# Changing a minibinder against a DUF2190 family protein

The target was a DUF2190 family protein from Chloroflexota, possibly a single domain of it.

Target sequence: MIPSFLLAKLYVKGSLKNTDSGFEFSLKNIIDSTMLIGIGPITAGAMNYEGESVALITADRTVNGPELSRNNPVPVRMGVPLKVAVAGDQLAAGAQKITVTATTSDIGKIKFDISDSVA

Starting binder sequence: DSEAFQAFARMLRRGMRKLQREIRRLRRKLRSAGGRNRERTERQLREAREILSEAKDLAKEFLRSFGDEISEEEIERLRREIEEAEEVLRQ

A model of the two together, with the target as the first chain:
Amino acid sequence: MIPSFLLAKLYVKGSLKNTDSGFEFSLKNIIDSTMLIGIGPITAGAMNYEGESVALITADRTVNGPELSRNNPVPVRMGVPLKVAVAGDQLAAGAQKITVTATTSDIGKIKFDISDSVA
Amino acid sequence: DSEAFQAFARMLRRGMRKLQREIRRLRRKLRSAGGRNRERTERQLREAREILSEAKDLAKEFLRSFGDEISEEEIERLRREIEEAEEVLRQ
Repeated sequence: MIPSFLLAKLYVKGSLKNTDSGFEFSLKNIIDSTMLIGIGPITAGAMNYEGESVALITADRTVNGPELSRNNPVPVRMGVPLKVAVAGDQLAAGAQKITVTATTSDIGKIKFDISDSVA
Repeated sequence: DSEAFQAFARMLRRGMRKLQREIRRLRRKLRSAGGRNRERTERQLREAREILSEAKDLAKEFLRSFGDEISEEEIERLRREIEEAEEVLRQ
């Protein structure tokens, strides 16, 4: 499995924030175009969010985790931010660590941590 | 596992190659651009160069940390692609 510290570099620093229905953050692909075919679980502290609580937001569309599959992937283009929105509890202010699990068509399952502060 | 690392190395190489092509294309376009088209092309070029620089640095980190997980052939191809990216960035 590809190590977390390499994949953590995809995180857009400063993008972690609360929303009306949970929290969100952004990733920027600097590796190569690929397809996301699965998303989740996402862990924030003691809370674990399965794919049904996760949405992927691009310029063109919003795709909920359960819709994601090899037959209905989300393209992840180089240099274009991908927003990940989680429906759940808002994050406490201060330092947060989020563990992201996803499945890509090219390298399979990836898992990595991002860290940032929430205002 | 070795198969995942080999796939990752290939992705890094392909990504850097695509960015180099885009940078060369934008440089050609800039030679004939003027006015608002020139400004847009210059911004696109800066963005592409930034992404290539980040991709190159990630590839160097991967090679330094996980070169033992991939074949010597892939190591050499990745090193060569990094060198080409550095040359494009110097231009």

All structures and binding changes described here were computed predictions, not measurements.

## Design 1

Binder Leu12 was changed to Ile, Arg14 to His and Ile51 to Lys. Leu12 had rested on target Ile31, Arg14 had formed a salt bridge with target Asp32, and Ile51 had lain against target Gly79.

With these changes present, the binder's predicted hold loosened greatly, so the starting design remained the reference. Each new residue kept its predecessor's partner, but His14 made no salt bridge. Losing that charge pair and putting lysine into a nonpolar contact may both have hurt.

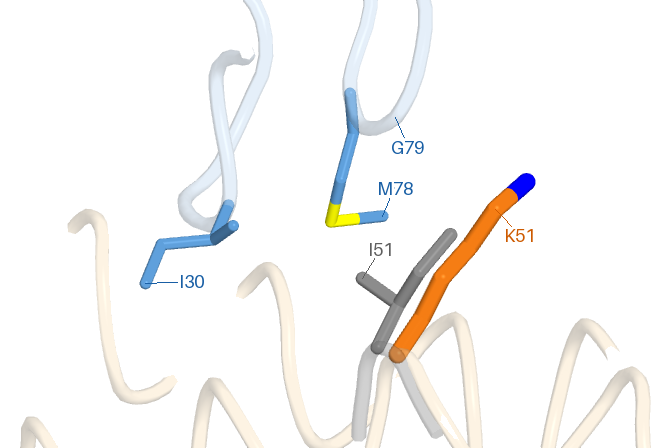
Ile51 to Lys near target Ile30, Met78 and Gly79, with the old side chain gray, the new one orange and target residues blue. In every panel, a dashed line is a polar contact in that particular model; the discussion ignores those that don't recur across predictions.

## Design 2

Binder Ala4 and Phe8 each became Gly, and Leu58 became Met. Ala4 had grazed target Ile2 and Ile107, Phe8 had covered target Ile2 and Ile31, and Leu58 had nestled among target Leu6, Lys9, Ile30 and Ile31.

Relative to the reference, this set was predicted to be very detrimental to binding and was dropped. No reliable arrangement of the complex emerged. Glycine offers no side chain for packing and tends to destabilize helices, so two in the first helix were a plausible cause.

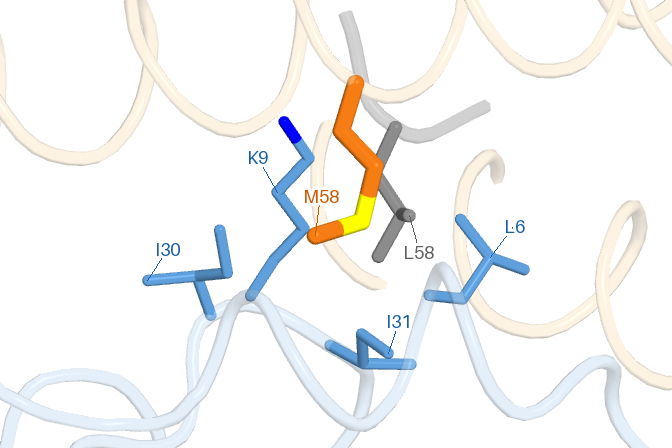
Leu58 to Met, with target Leu6, Lys9, Ile30 and Ile31.

## Design 3

Binder Phe5 was changed to Tyr, Met11 to Phe and Ser65 to Leu. Phe5 had lain on target Ile2 and Pro3, Met11 had spanned target Ile31, Asp32, Asp106 and Ile107, and Ser65 had brushed the target's own Phe5.

The short version: likely much worse binding, and the reference stood. Tyr5 kept only Pro3, Leu65 settled on target Phe5, and Phe11 extended to target Ser33 and Thr34. A rigid ring may have suited position 11 poorly, but the contacts did not explain the loss.

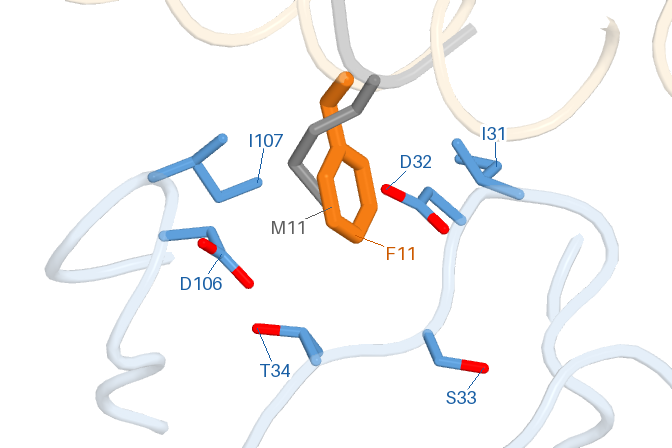
Met11 to Phe, with target Ile31 to Thr34, Asp106 and Ile107.

## Design 4

Binder Met11 became Gln, Leu19 became Phe and Glu54 became Lys. Met11 had touched target Ile31, Asp32, Asp106 and Ile107, Leu19 had met target Met78, and Glu54 had paired with target Lys28.

The modelled interaction suffered, and the changes were discarded. Gln11 hydrogen-bonded to Asp106 but left Ile31, while Phe19 stayed on Met78. Lys54 only skimmed target Ile30; reversing its charge had removed the salt bridge, a likely contributor.

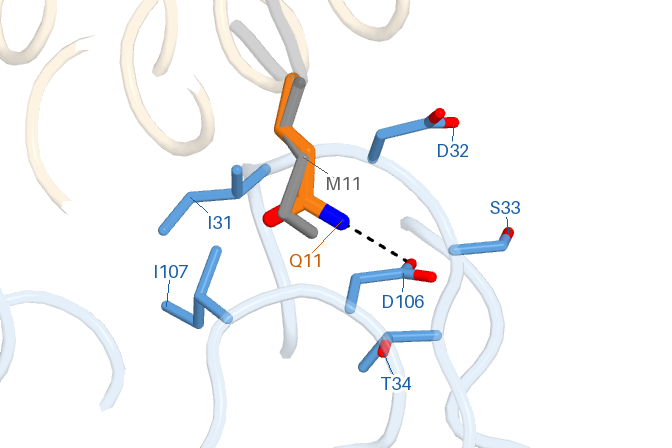
Met11 to Gln, with target Ile31, Asp32, Asp106 and Ile107 among the residues drawn.

## Design 5

Binder Phe5 was changed to Ile, Ile51 to Val and Glu84 to Lys. Phe5 had contacted target Ile2 and Pro3, and Ile51 target Gly79. Glu84, in the third helix, had no lasting partner on the target.

With this trio in place, the predicted hold tightened, and the design became the reference. Ile5 made only light contacts and Lys84 no steady ones, whereas Val51 touched target Ile30 as well as Gly79. The shorter valine may have fitted more snugly, though its effect was not isolated.

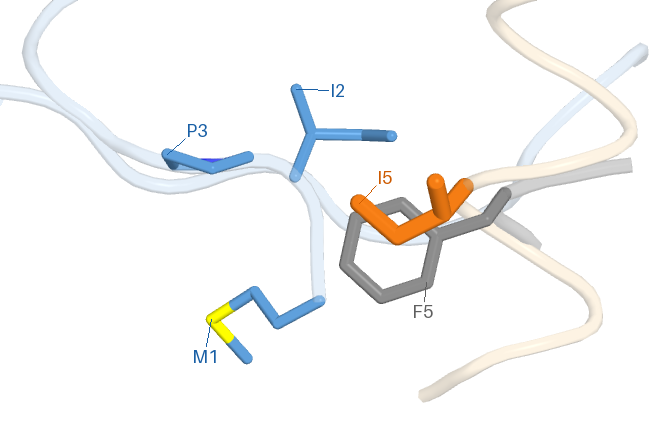
Phe5 to Ile, with target Met1, Ile2 and Pro3.

## Design 6

Binder Phe8 became Ala, Arg14 became Lys and Ser65 became His. Phe8 had covered target Ile2 and Ile31, Arg14 had paired with target Asp32, and Ser65 had rested on target Phe5.

These changes were likely very harmful to binding compared with the reference, which was retained. His65 stayed on target Phe5, but Ala8 no longer reached Ile31 and Lys14 hardly met Asp32. Lost hydrophobic bulk probably mattered, and lysine, despite its charge, did not reproduce arginine's salt bridge.

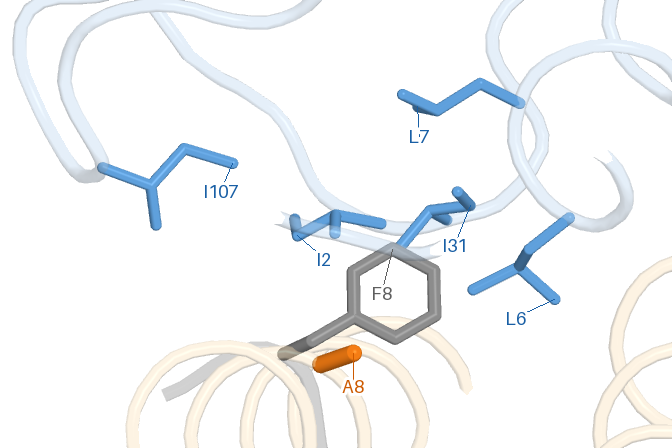
Phe8 to Ala, with target Ile2, Leu6, Leu7, Ile31 and Ile107.

## Design 7

Binder Ala55 was changed to Ser and Ser65 to His. Ala55 had just reached target Ile30, and Ser65 had lain against target Phe5.

In brief, binding was likely better, and this design took over as the reference. Ser55 hydrogen-bonded to the backbone of Ile30, His65 lay on target Phe5, and binder Glu61 gained a salt bridge with target Lys9. A small hydroxyl-bearing side chain could plausibly satisfy the backbone without crowding it. The result also suggested that His65 had not caused the loss in design 6.

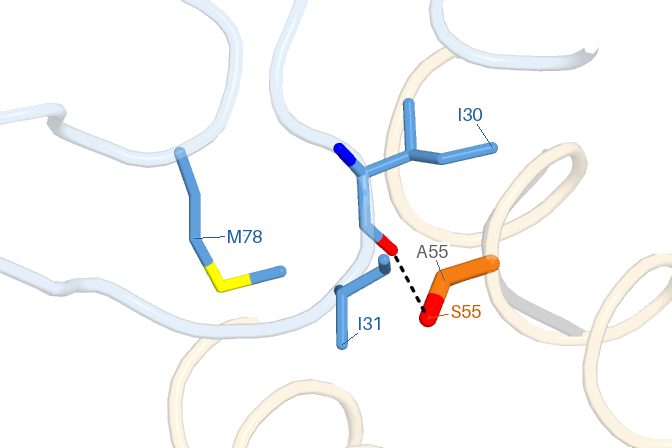
Ala55 to Ser, with target Ile30, Ile31 and Met78.

## Design 8

Binder Ala7 became Leu and Met11 became Asn. Ala7 had grazed target Ile107, while Met11 had lain across target Ile31, Asp32 and Asp106.

The computed interaction was essentially unaffected, and neither change was kept. Leu7 brushed Asp106, and Asn11 exchanged methionine's packing for a hydrogen bond to that aspartate. The polar contact may have offset the lost packing.

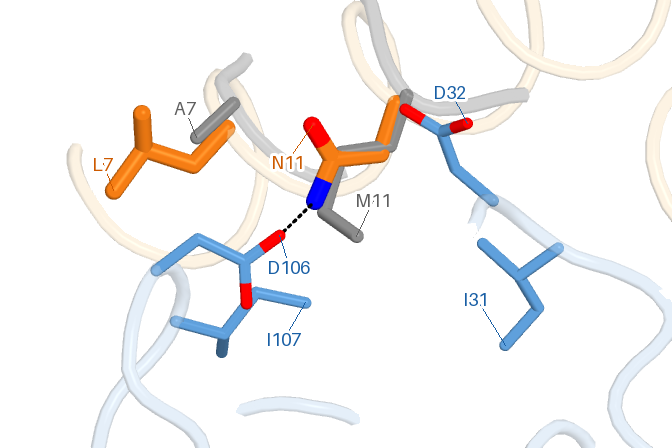
Met11 to Asn and Ala7 to Leu, with target Ile31, Asp32, Asp106 and Ile107.

## Design 9

Binder Glu50 was changed to Arg, Phe62 to Gln and Phe66 to Trp. Glu50 had formed a salt bridge with target Lys28, Phe62 had skimmed target Leu6, and Phe66 had covered target Pro3, Phe5 and Leu6.

Once these were introduced, the predicted grip weakened sharply, leaving the reference unchanged. Arg50 put positive charge beside Lys28, Gln62 still only grazed Leu6, and Trp66 retained just Pro3. Binder Glu61 also lost target Phe5 and Lys9. Repulsion and a poor fit for the larger ring were both plausible causes.

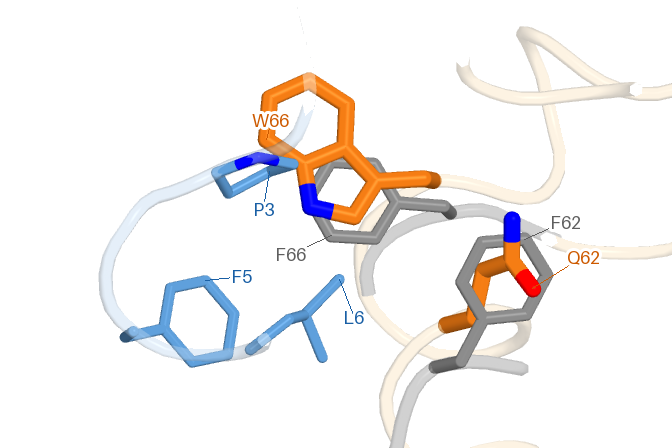
Phe66 to Trp and Phe62 to Gln, with target Pro3, Phe5 and Leu6.

## Design 10

Binder Glu50 became Lys, Val51 became Ile and Ser55 became Asp. Glu50 had paired with target Lys28, Val51 had touched target Ile30 and Gly79, and Ser55 had bonded to the Ile30 backbone.

Against the reference, the combination was likely detrimental to binding, and it was set aside. Lys50 faced the like charge of Lys28, Ile51 traded Ile30 for target Met78, and Asp55 pressed on target Ile30 and Ile31 without the hydrogen bond. New salt bridges, from binder Glu47 to target Lys28 and binder Arg14 to target Asp106, apparently did not compensate.

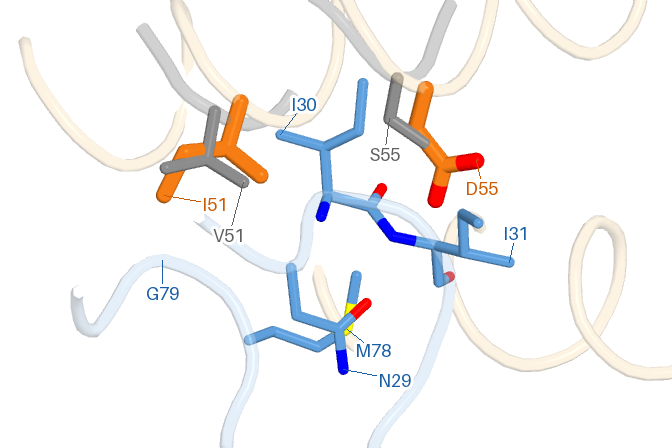
Val51 to Ile and Ser55 to Asp, with target Asn29, Ile30, Ile31, Met78 and Gly79.

## Design 11

Binder Glu54 was changed to Phe and Glu61 to Leu. Glu54 had paired with target Lys28 and leaned on target Ile30. Glu61 had paired with target Lys9 and touched target Phe5 and Leu6.

Put simply, much worse binding was predicted, and the reference stayed. Both replacements kept the hydrophobic contacts but lost the salt bridges, and binder Glu50 lost its bridge to Lys28 too. The glutamates thus seemed to matter for their charge as well as their packing.

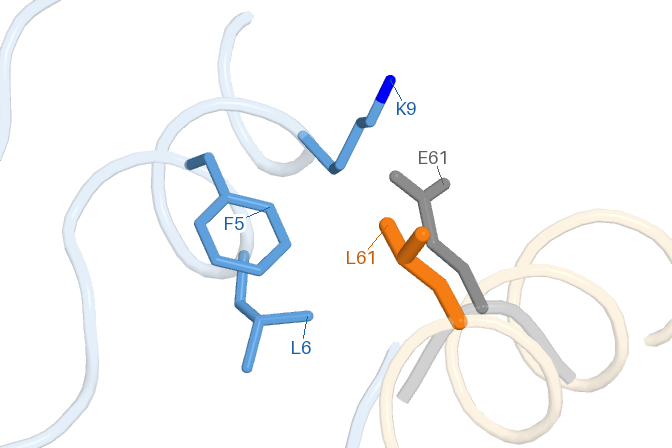
Glu61 to Leu, with target Phe5, Leu6 and Lys9.

## Design 12

Binder Arg14 and Val51 each became Lys, and Ser55 became Tyr. Arg14 had bridged to target Asp32, Val51 had sat on target Ile30 and Gly79, and Ser55 had bonded to the Ile30 backbone.

The predicted interaction suffered badly, so nothing was carried forward. The binder could not be placed on the target with confidence. Tyrosine may have been too large for serine's space, but both lysines had also appeared in earlier designs that fared poorly.

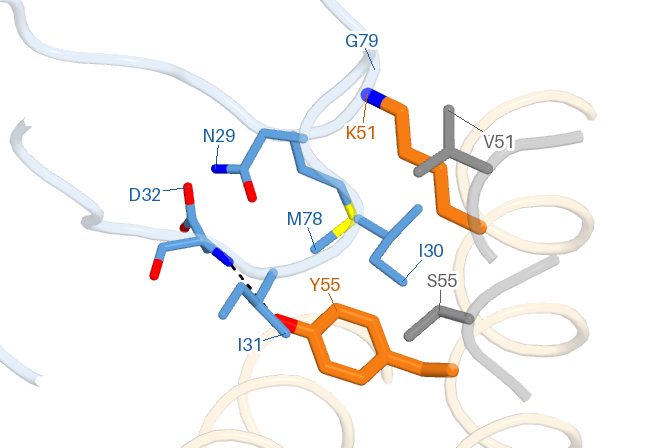
Ser55 to Tyr and Val51 to Lys, with target Asn29 to Asp32, Met78 and Gly79.

## Design 13

Binder Val51 was changed to Leu and Glu54 to Val. Both had touched target Ile30, with Val51 also on target Gly79 and Glu54 paired with target Lys28.

Given these two changes, the modelled hold loosened, and the reference was kept. Leu51 added target Met78 to its contacts and Val54 stayed on Ile30, but neither binder position 50 nor 54 now paired with Lys28. The missing charge pairs probably outweighed any extra packing.

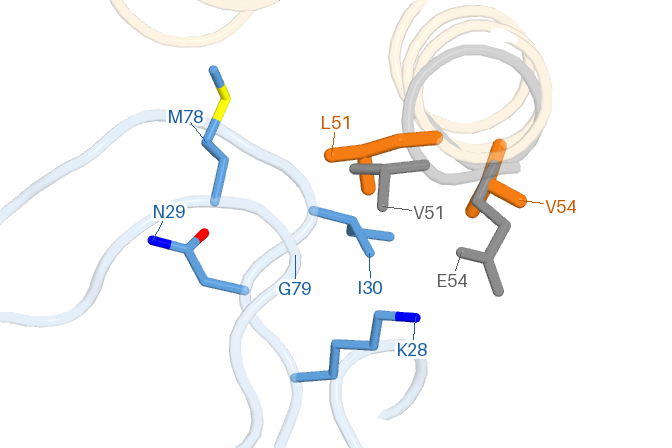
Val51 to Leu and Glu54 to Val, with target Lys28, Asn29, Ile30, Met78 and Gly79.

## Design 14

Binder Asp1 became Ser, Ile5 became Tyr and Ala7 became Lys. All had made only glancing contacts: Asp1 with target Met1, Ile5 with target Met1, Ile2 and Pro3, and Ala7 with target Ile107.

Relative to the reference, these changes were likely beneficial for binding, and the design replaced it. Ser1 had no steady contact, but Tyr5 lay on Ile2 and Pro3, and Lys7 on target Asp106 and Ile107. Fuller packing at either position may have helped. Tyr5 had also been in design 3, so that loss probably arose from its accompanying changes.

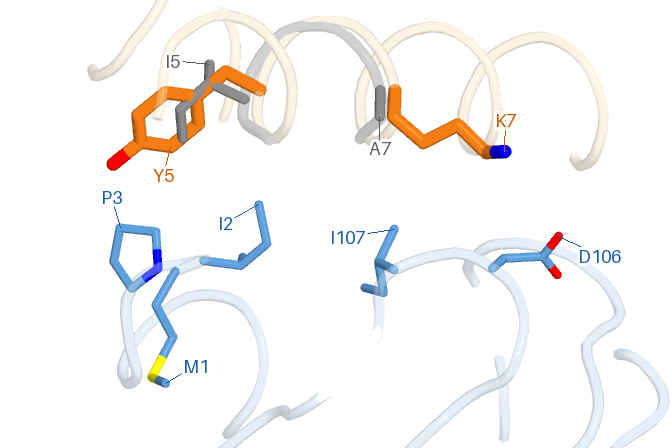
Ile5 to Tyr and Ala7 to Lys, with target Met1, Ile2, Pro3, Asp106 and Ile107.

## Design 15

Binder Ala4 was changed to Ile and Gly15 to Phe. Ala4 had brushed target Ile2, and Gly15 had lain just within reach of target Ile31, Asp32 and Met78.

The upshot was likely far worse binding, and both changes were rejected. Ile4 touched target Ile2 and Ile107, and Phe15 spread over target Asn29 to Asp32 and Met78, while binder Glu50 lost its bridge to target Lys28. The added contacts may have reflected crowding where the helix needed to approach closely.

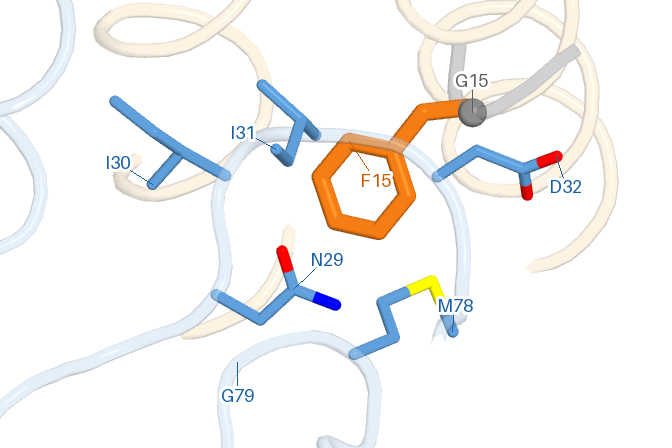
Gly15 to Phe, with target Asn29 to Asp32, Met78 and Gly79.

## Design 16

Binder Phe8 became Leu, Arg24 became Ile and Phe62 became Val. Phe8 had covered target Ile2 and Ile31, Arg24 had no stable target contact, and Phe62 had grazed target Leu6.

The predicted interaction was about the same, so the reference stood. Leu8 kept both partners, Val62 rested on Leu6, and Ile24 remained uninvolved. Taken with the glycine and alanine designs, this suggested that position 8 needed hydrophobic bulk but not necessarily a ring.

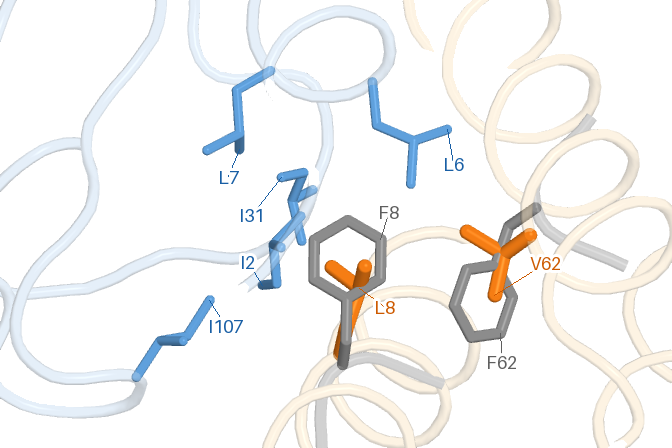
Phe8 to Leu and Phe62 to Val, with target Ile2, Leu6, Leu7, Ile31 and Ile107.

## Design 17

Binder Glu39 was changed to Ala and Glu47 to Asn. Both lay in the second helix without steady target contacts.

With this pair present, the predicted hold stayed much as it was, and the changes were not adopted. Ala39 made no lasting contact and Asn47 only skimmed target Gly79, so there was probably little to gain or lose.

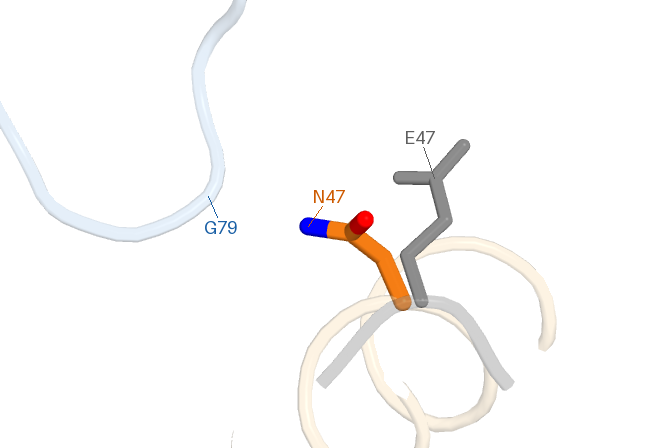
Glu47 to Asn, with target Gly79.

## What the predictions favored

Design 14 was the best overall, with a confidently modelled interface and far better predicted binding than the start. It carried Val51 and Lys84 from design 5, Ser55 and His65 from design 7, and its own Ser1, Tyr5 and Lys7.

Final binder sequence: SSEAYQKFARMLRRGMRKLQREIRRLRRKLRSAGGRNRERTERQLREAREVLSESKDLAKEFLRHFGDEISEEEIERLRREIEKAEEVLRQ

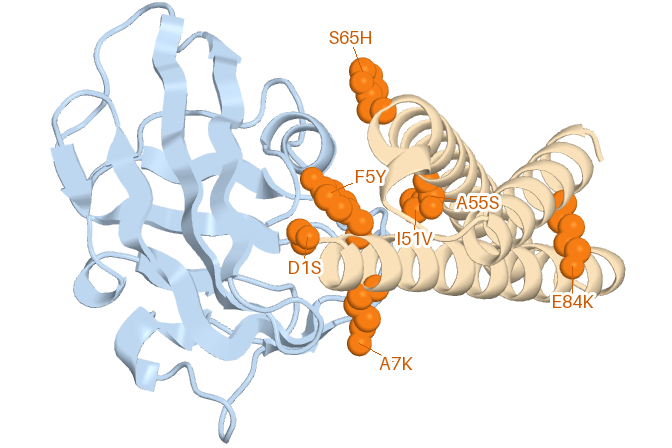
The final complex, with the target pale blue, the binder pale orange and side chains that differ from the start as orange spheres.

Because changes came in groups, individual preferences remained inferences. The predictions favored hydrophobic coverage of target Ile2, Pro3, Phe5, Leu6, Ile30 and Ile31, supplied mainly by binder Phe8 (or leucine), Met11, Leu12, Leu58 and Phe66. At the edges, binder Tyr5 covered target Ile2 and Pro3, Lys7 met target Asp106 and Ile107, Leu19 met target Met78, and His65 met target Phe5.

They also favored matched charges: binder Arg14 and Lys18 at target Asp32, Glu50 and Glu54 at target Lys28, and Glu61 at target Lys9. Near target Ile30, small binder residues fared best, with Val51 packing against it and Ser55 bonding to its backbone.

The predictions argued against shrinking binder position 8 to alanine or glycine, replacing Arg14, or removing or reversing the charges at 50, 54 and 61. Designs with added bulk at binder positions 4, 11, 15, 55 or 66 also fared poorly, even when they touched more of the target.